The target is an outer membrane protein beta-barrel domain-containing protein from Cellvibrionales.

Target sequence: MKQLTALLLLATASTFTSQVTAHQPVMDMAPRWNGGYGAQTRITHANNTTTTWLEGVYTFKPALRMTLKVPYSDGKNGDAIVAMPIKRYKNAGASTSNWGITPSVRMPTGGGSDWDAGLSLSYSSESKGYYELYDIYRLGDTTGIDINAGMSHADGKGSSWFTLWDISARDSDSGQHLLTGPVLVYFKRNVIVRGEYKFVALDNDTQWDGDYLSIGIGMVF

Starting minibinder sequence: DDDDDAEFLDAFFKLSFLLYDLFDDDDDDVVEEVEELFDILLSHNPRPAVILLEFFLAILDIFDDDDDDDDGGGSSSKKKIKKIAKNYIKKYR

Backbone model:
Amino acid sequence: MKQLTALLLLATASTFTSQVTAHQPVMDMAPRWNGGYGAQTRITHANNTTTTWLEGVYTFKPALRMTLKVPYSDGKNGDAIVAMPIKRYKNAGASTSNWGITPSVRMPTGGGSDWDAGLSLSYSSESKGYYELYDIYRLGDTTGIDINAGMSHADGKGSSWFTLWDISARDSDSGQHLLTGPVLVYFKRNVIVRGEYKFVALDNDTQWDGDYLSIGIGMVF
Amino acid sequence: DDDDDAEFLDAFFKLSFLLYDLFDDDDDDVVEEVEELFDILLSHNPRPAVILLEFFLAILDIFDDDDDDDDGGGSSSKKKIKKIAKNYIKKYR
């Protein structure tokens, strides 16, 4: 009985960690990217698990994209996530903003779970060196809110940095938690590099172990 | 099996393109395609399909100007699609 309970708790924690680390509503490259392919890889250490995510995006039309995310941890591929971001952009002088609606599915390509469905609603804007993003989403049993905001530091020589602070709240059948911390994003030409470090500010029954650390590199073609 | 998975994913893409098209304008021809899409989604993977349909309904409600029963012409496909989706969700829940 106790051993079965522990196994069930571990299985549940694995699913929650995968769903939390899959959704990364971080700076959209959209104003700088008009079509074709993008790719990103990121390594996330969270809840005592290290996952490598391989991510791709294809742009059908300026406002319609497809993304694919595939995780790898513990020597095996996990379930792939396919999404179809639908964006609406506004450009007004030096300001850009967008709304996003993103349906998604998680495919049982990792061999152990059924399909899931997801939805994200997002808003982001950049104006006068200030950036903000608001996102609410659901994937399977997990719902969440992400807010990140901060400043951009363009050097006028083709590089820019964003220094952001993120607040990520999650709710699931396993419980609730809140992660919060700094995000650093570096752009140069068609390359993006980003890092995140987030503390556990609140944990109610998720048994989340440790802080969230992620580093990634992406590129558009 | 693998064929069923591919059909579900294809239906998911088509549903997403439909959602994209409904941001612009209505198209009465879409109503017949919608029933086939819902049938495919629900026959293969009912639980995630119901979630997708609930999501689809919520988006249509958010971006509809008015939820009364008046028909302004231009939104009749959205209204029909919402009714169809509600019936499917009720049937499979």
């Amino acid at each position: 009985m106790k051993q079965l309970t522990a196994l069930l708790l571990l299985a549940t924690a694995s699913t929650f960690t995968s769903q939390v680390t899959a959704h990364q509503p971080v700076m959209d490259m959209a104003p700088r990217w008009n079509g074709g392919y993008g790719a990103q890889t990121r390594i996330t250490h969270a809840n005592n698990t290290t996952t490598t995510w391989l991510e791709g995006v294809y742009t059908f039309k300026p406002a319609l994209r497809m993304t694919l995310k595939v995780p790898y941890s513990d020597g095996k591929n996990g379930d792939a996530i396919v999404a179809m971001p639908i964006k609406r952009y506004k450009n007004a002088g030096a300001s850009t903003s967008n709304w996003g609606i993103t349906p998604s599915v998680r495919m049982p390509t990792g061999g152990g779970s059924d399909w899931d469905a997801g939805l994200s609603l997002s808003y982001s804007s950049e104006s006068k060196g200030y950036y903000e993003l608001y996102d609410i989403y659901r994937l399977g049993d997990t719902t969440g809110i992400d807010i990140n905001a901060g400043m951009s530091h363009a050097d006028g020589k083709g590089s820019s940095w964003f220094t952001l602070w993120d607040i990520s709240a999650r709710d699931s059948d396993s419980g609730q938690h809140l992660l919060t911390g700094p995000v650093l994003v570096y752009f140069k030409r068609n390359v993006i590099v980003r890092g995140e470090y987030k503390f556990v500010a609140l944990d109610n029954d998720t048994q989340w172990d440790g802080d969230y650390l992620s580093i990634g590199i992406g590129m558009v073609f | 099996d693998d064929d069923d998975d591919a059909e579900f994913l294809d239906a998911f893409f088509k549903l997403s393109f439909l959602l994209y098209d409904l941001f612009d304008d209505d198209d009465d021809d879409v109503v017949e395609e919608v029933e086939e899409l819902f049938d495919i989604l629900l026959s293969h993977n009912p639980r995630p399909a119901v979630i997708l349909l609930e999501f689809f309904l919520a988006i249509l409600d958010i971006f509809d100007d008015d939820d009364d029963d008046d028909d302004g012409g231009g939104s009749s496909s959205k209204k029909k699609i919402k009714k169809i989706a509600k019936n499917y969700i009720k049937k499979y829940r």

All structures and binding effects described here are computed predictions, not measurements.

## Candidate 1: Pro48 and Asp68

P48V replaces a binder proline resting on target Trp115 and Asp116, while D68G alters a loop residue outside the interface. When you put both into the binder, predicted affinity rises, making this the running best. Val48 keeps the proline's partners and adds target Ala117, while binder Asn45 and Arg47 gain polar bonds to target Asp114. Valine may seat its helix better, though neither substitution is tested alone.

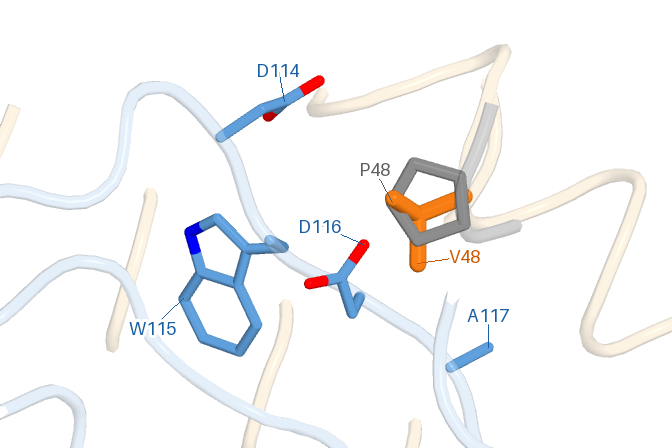
P48V, with the old side chain gray, the new one orange and target Asp114, Trp115, Asp116 and Ala117 blue. These views use one predicted model apiece and draw its polar contacts as dashes; a bond that most other predictions lack is treated as absent in the text.

## Candidate 2: Asp5 and Tyr20

D5E lengthens a side chain touching target Trp115, and Y20L replaces a ring lying against target Lys61, Ala63, Leu64 and Ile86. The pair is predicted to make the binder far inferior to the running best. Glu5 still meets the tryptophan, but Leu20 reaches only target Lys61 and Leu64, so reduced packing may contribute.

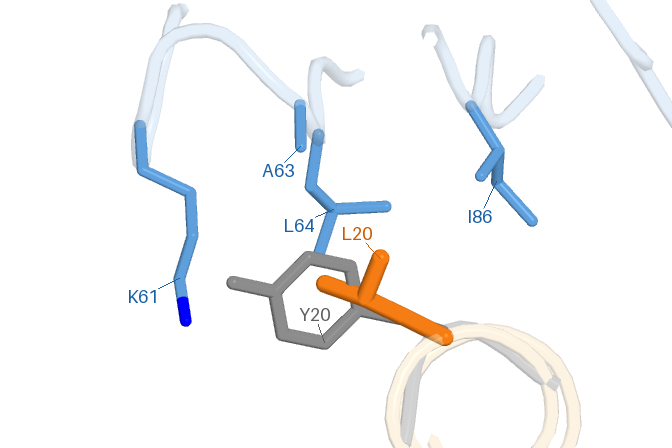
Y20L near target Lys61, Ala63, Leu64 and Ile86, with the old binder overlaid on the new pose.

## Candidate 3: Tyr20 and Ile62

Y20L returns with I62F, which enlarges a residue grazing target Leu121. This variant shows poorer predicted binding. Phe62 contacts target Trp99 and Leu121, but binder Leu19 and Leu20 both miss target Ile86. Leucine at position 20 is the common suspect in both losses, although it is never isolated.

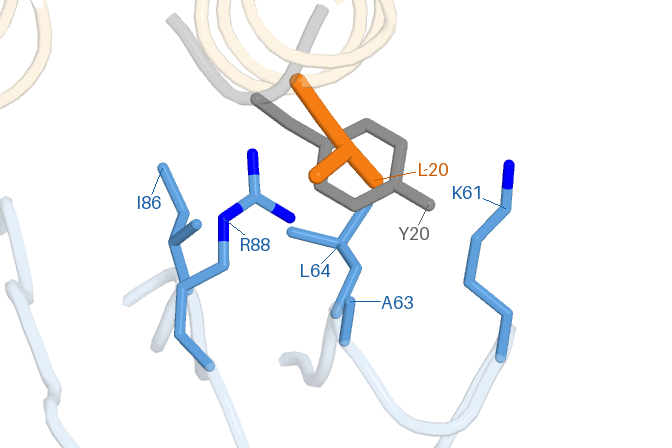
Y20L among target Lys61, Ala63, Leu64, Ile86 and Arg88.

## Candidate 4: Around Arg47

N45E, R47K, V48I and I62H come together. Binder Asn45 hydrogen-bonds to target Asp114, Arg47 pairs with target Asp114 and Asp116, Val48 covers target Trp115 through Ala117, and Ile62 skims target Leu121. With these substitutions, the modelled binder appears to bind far less tightly.

Ile48 keeps valine's contacts and Glu45 bonds to target Trp115, but Lys47 and His62 find no lasting partner. Losing arginine's branched, charged tip while adding an acid near two target aspartates is a plausible cause.

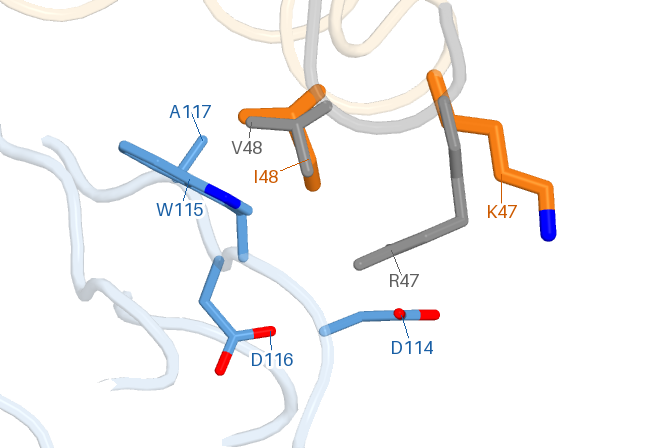
V48I and R47K beside target Asp114 through Ala117.

## Candidate 5: Ser16 and Tyr20

S16D changes a serine touching target Met84, and Y20F removes the hydroxyl from the ring beside target Leu64. Grafting them onto the running best leaves its predicted grip about unchanged, so neither is kept. Asp16 adds target Pro103, and Phe20 preserves all of tyrosine's partners, suggesting that the hydroxyl is dispensable.

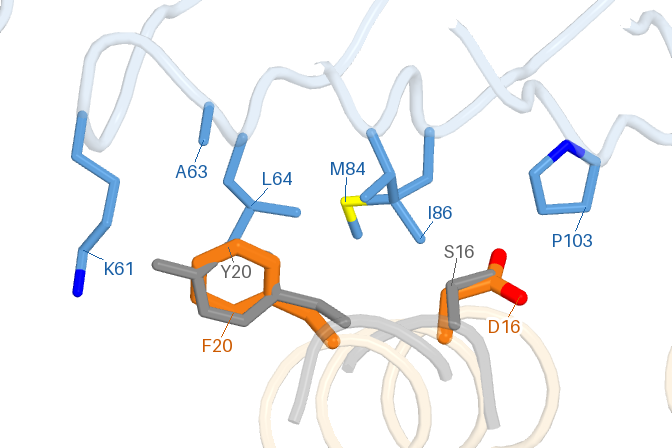
Y20F and S16D with target Lys61, Leu64, Met84, Ile86 and Pro103.

## Candidate 6: Phe55 and Ser76

F55Y adds a hydroxyl to the ring over target Ala117, Gly118 and Leu119, while S76E alters a noncontacting residue. Predicted affinity is roughly retained, and the running best stays. Tyr55 covers the same stretch of strand, probably because the flat ring is preserved. Binder Arg47 loses its salt bridge to target Asp116 without evident cost.

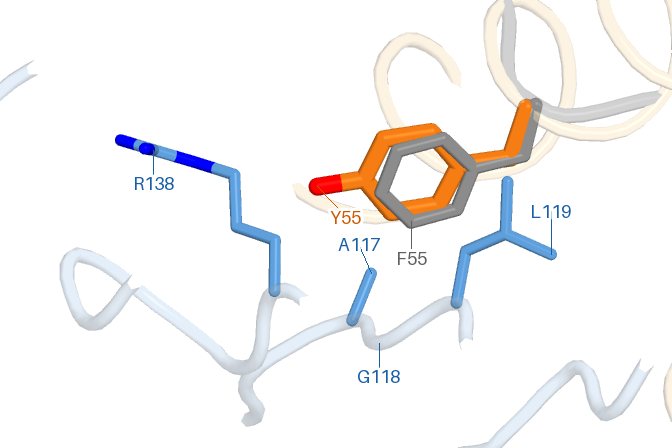
F55Y near target Ala117, Gly118, Leu119 and Arg138, with the old binder overlaid on the new pose.

## Candidate 7: Tyr20 and Phe55

Y20V and F55Y revisit the rings on target Leu64 and Leu119, respectively. When you put both into the binder, predicted affinity holds, and neither is carried forward. Val20 touches target Leu64 and Ile86, while binder Asp21 and Asp24 form salt bridges with target Lys61. These may compensate for the missing ring, so size alone cannot explain the leucine results.

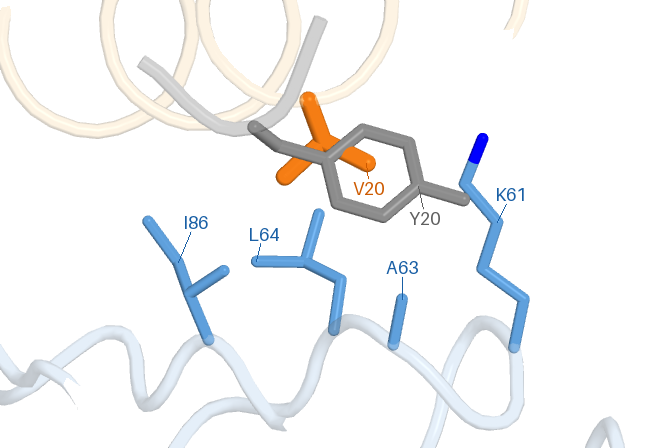
Y20V beside target Lys61, Ala63, Leu64 and Ile86.

## Candidate 8: Asp5, Phe12, Phe23 and Ile62

This candidate combines D5L, F12L, F23L and I62A. Binder Phe12 spans target Met84 and Pro103 through Val105, and Phe23 meets target Arg88 and Ile101. Binder Asp5 and Ile62 lie by target Trp115 and Leu121, respectively. The set is expected to make the binder much inferior to the running best.

The pose shifts: Leu12 retains only target Pro103, Leu23 moves to target Leu121, Leu5 adds target Met107, and Ala62 sits free. The leucines may be too small to replace the rings.

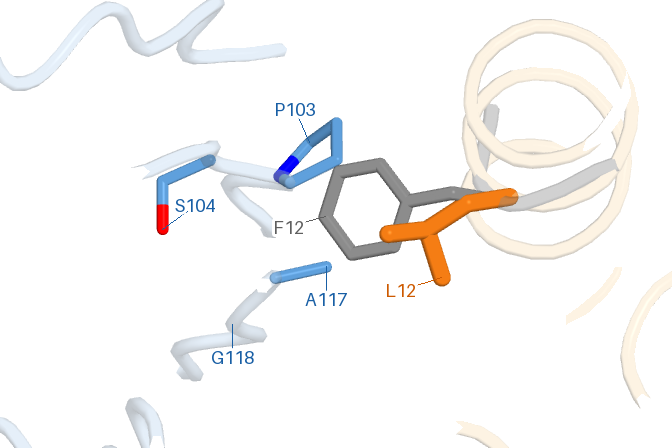
F12L near target Pro103, Ser104, Ala117 and Gly118, with the old binder overlaid on the new pose.

## Candidate 9: Leu9, Phe13, Ile51 and Phe63

L9A and F13Q alter residues on target Val82, with Phe13 also reaching target Met66 and Met84. I51M and F63G alter residues on target Ala117 and Ile101, respectively. The variant shows far poorer computed binding. Ala9 and Gly63 lose contact, Gln13 keeps only target Met84, and Met51 stays on the alanine. Stripping away nonpolar packing is the likely cost.

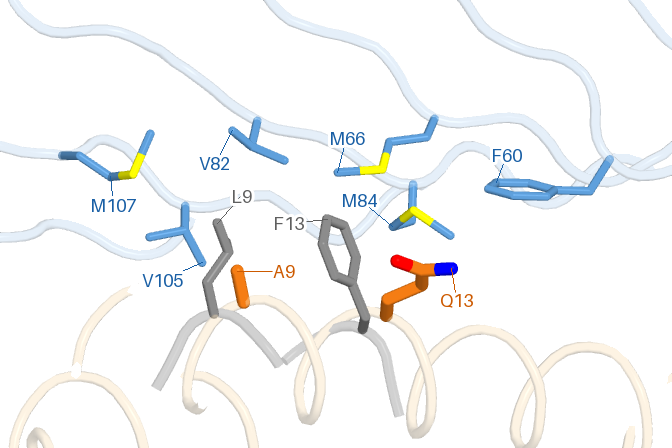
F13Q and L9A with target Met66, Val82, Met84 and Met107.

## Candidate 10: Asp5, Phe12, Asn45 and Ile51

D5E, F12L, N45S and I51V change residues touching target Trp115, Pro103, Asp114 and Ala117, respectively. With them, the binder is predicted to bind far less tightly. No reliable pose emerges, so contacts cannot explain the loss. D5E and F12L each appeared in an earlier losing candidate, but neither can be singled out.

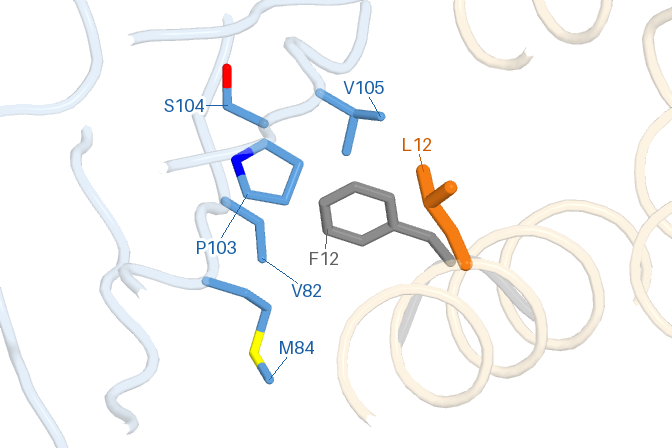
F12L overlaid on the earlier design's pose, near target Val82, Met84 and Pro103 through Val105.

## Candidate 11: Leu9, Leu19, Phe23 and Val48

L9F and V48L enlarge residues on target Val82 and Trp115, while L19V and F23S shrink those on target Ile86 and Ile101. Grafting them onto the running best greatly loosens its predicted grip. The binder's placement is uncertain, so crowding in one region and gaps in another remain only a guess.

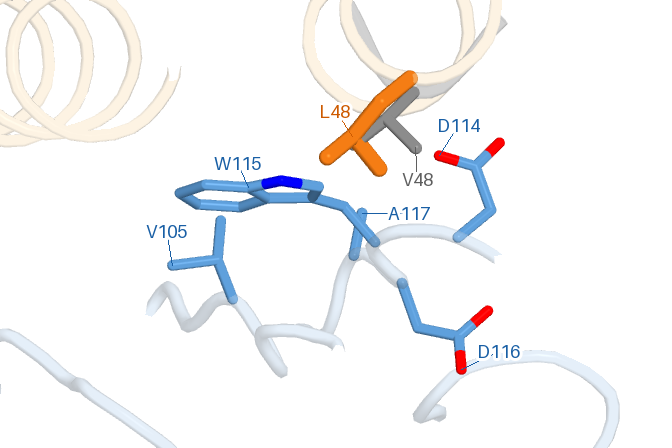
V48L overlaid on the earlier design's pose, near target Val105 and Asp114 through Ala117.

## Candidate 12: Leu9, Phe17, Leu19 and Arg47

F17I replaces a ring against target Phe60, Leu64 and Met84. It comes with L9Q, L19V and R47N, at residues contacting target Val82, Ile86 and the aspartate pair, respectively. Predicted affinity is sharply diminished versus the running best. No dependable pose results, though losing both hydrophobic surface and a positive charge could be responsible.

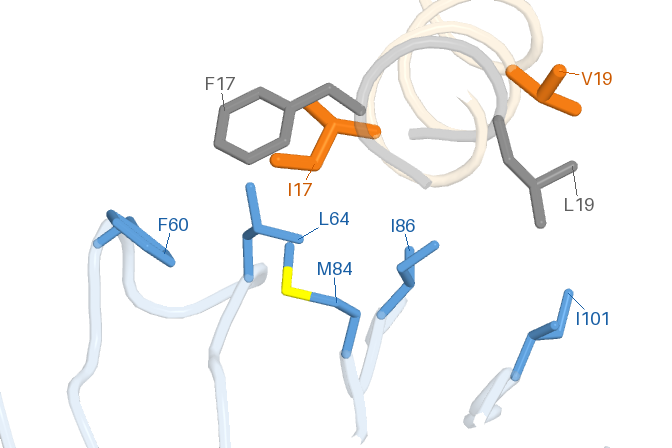
F17I and L19V overlaid on the earlier design's pose, near target Phe60, Leu64, Met84 and Ile86.

## Candidate 13: Phe23 and Arg47

F23V trims the residue on target Arg88 and Ile101, and R47M removes the charge facing target Asp114 and Asp116. When you put both into the binder, predicted affinity falls steeply, and its placement becomes unclear. Every candidate altering either position fares much worse, suggesting that at least one of these side chains matters.

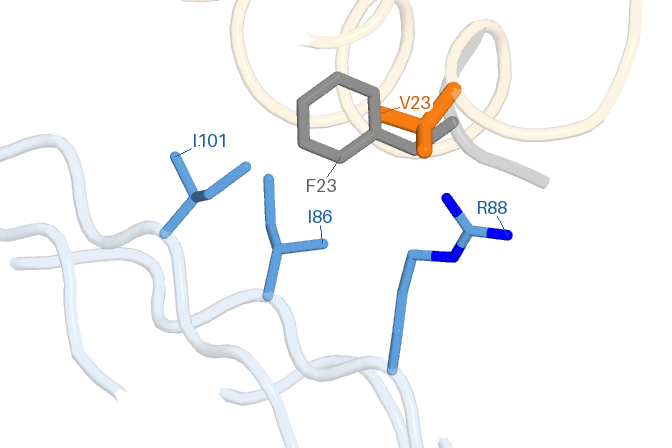
F23V overlaid on the earlier design's pose, near target Ile86, Arg88 and Ile101.

## Candidate 14: Phe12 and the third helix

F12H makes the ring on target Pro103 more polar, while V48K, I51F and F55Y alter residues lining target Trp115 through Leu119. Together they are predicted to leave the binder far inferior to the running best.

In a shifted pose, His12 bonds to the backbone of target Gly118, Lys48 pairs with target Asp114, Phe51 meets target Arg138, and Tyr55 bonds to the backbone of target Ile136 and Tyr137. These gains apparently cannot offset the first helix leaving target Met66 and Val82.

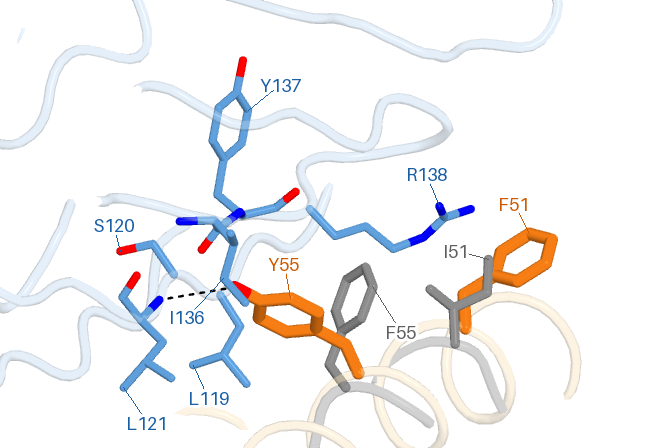
F55Y and I51F near target Leu119 and Ile136 through Arg138, with the old binder overlaid on the new pose.

## Candidate 15: Phe13, Asp24, Val34 and Asp65

F13I replaces the ring on target Met66, Val82 and Met84, while D24E, V34A and D65I change residues without stable target contacts. The variant shows better predicted binding and becomes the running best.

Ile13 keeps both methionines, and the other new residues remain off the interface. Binder Asp5 gains a hydrogen bond to target Trp115 and Leu9 reaches target Met107, while Arg47 and Val48 release target Asp116. Isoleucine may let the first helix settle better, but the other substitutions could contribute indirectly.

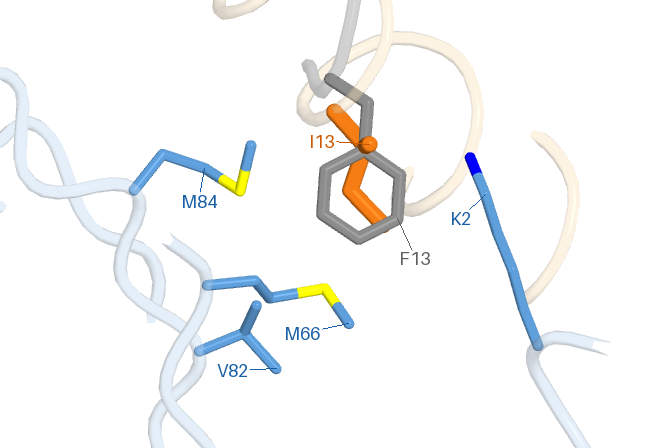
F13I with target Met66, Val82 and Met84.

## What the predictions favor

The best design overall is candidate 15, carrying F13I, D24E, V34A, P48V, D65I and D68G. It has a confidently modelled interface and is predicted to bind better than the start.

Final sequence: DDDDDAEFLDAFIKLSFLLYDLFEDDDDDVVEEAEELFDILLSHNPRVAVILLEFFLAILDIFDIDDGDDDGGGSSSKKKIKKIAKNYIKKYR

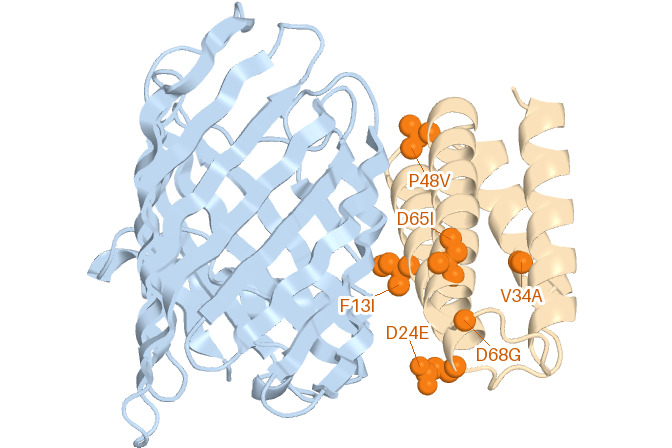
The final complex, with the target pale blue, the binder pale orange and side chains that differ from the start as orange spheres.

The predictions favor broad hydrophobic coverage of the target's strands. On the binder's first helix, that means Leu9 on target Val82 and Met107, Ile13 against target Met66 and Met84, Leu19 on target Ile86, and phenylalanines at 12, 17 and probably 23, although Phe23 is not among the final contacts. On the third helix, Val48, Ile51, an aromatic ring at 55, Ile59 and Phe63 cover target Trp115, Ala117, Leu119 and Ile101. At the polar edge, binder Asn45 and Arg47 hold target Asp114.

In the combinations tried, binder position 20 accepts tyrosine, phenylalanine or valine, whereas both leucine candidates lose ground. The predictions also disfavor replacing Arg47, shrinking several hydrophobic contacts or making them polar, and gaining new bonds at the price of a shifted pose. Because substitutions always come in groups, each single-position preference remains an inference.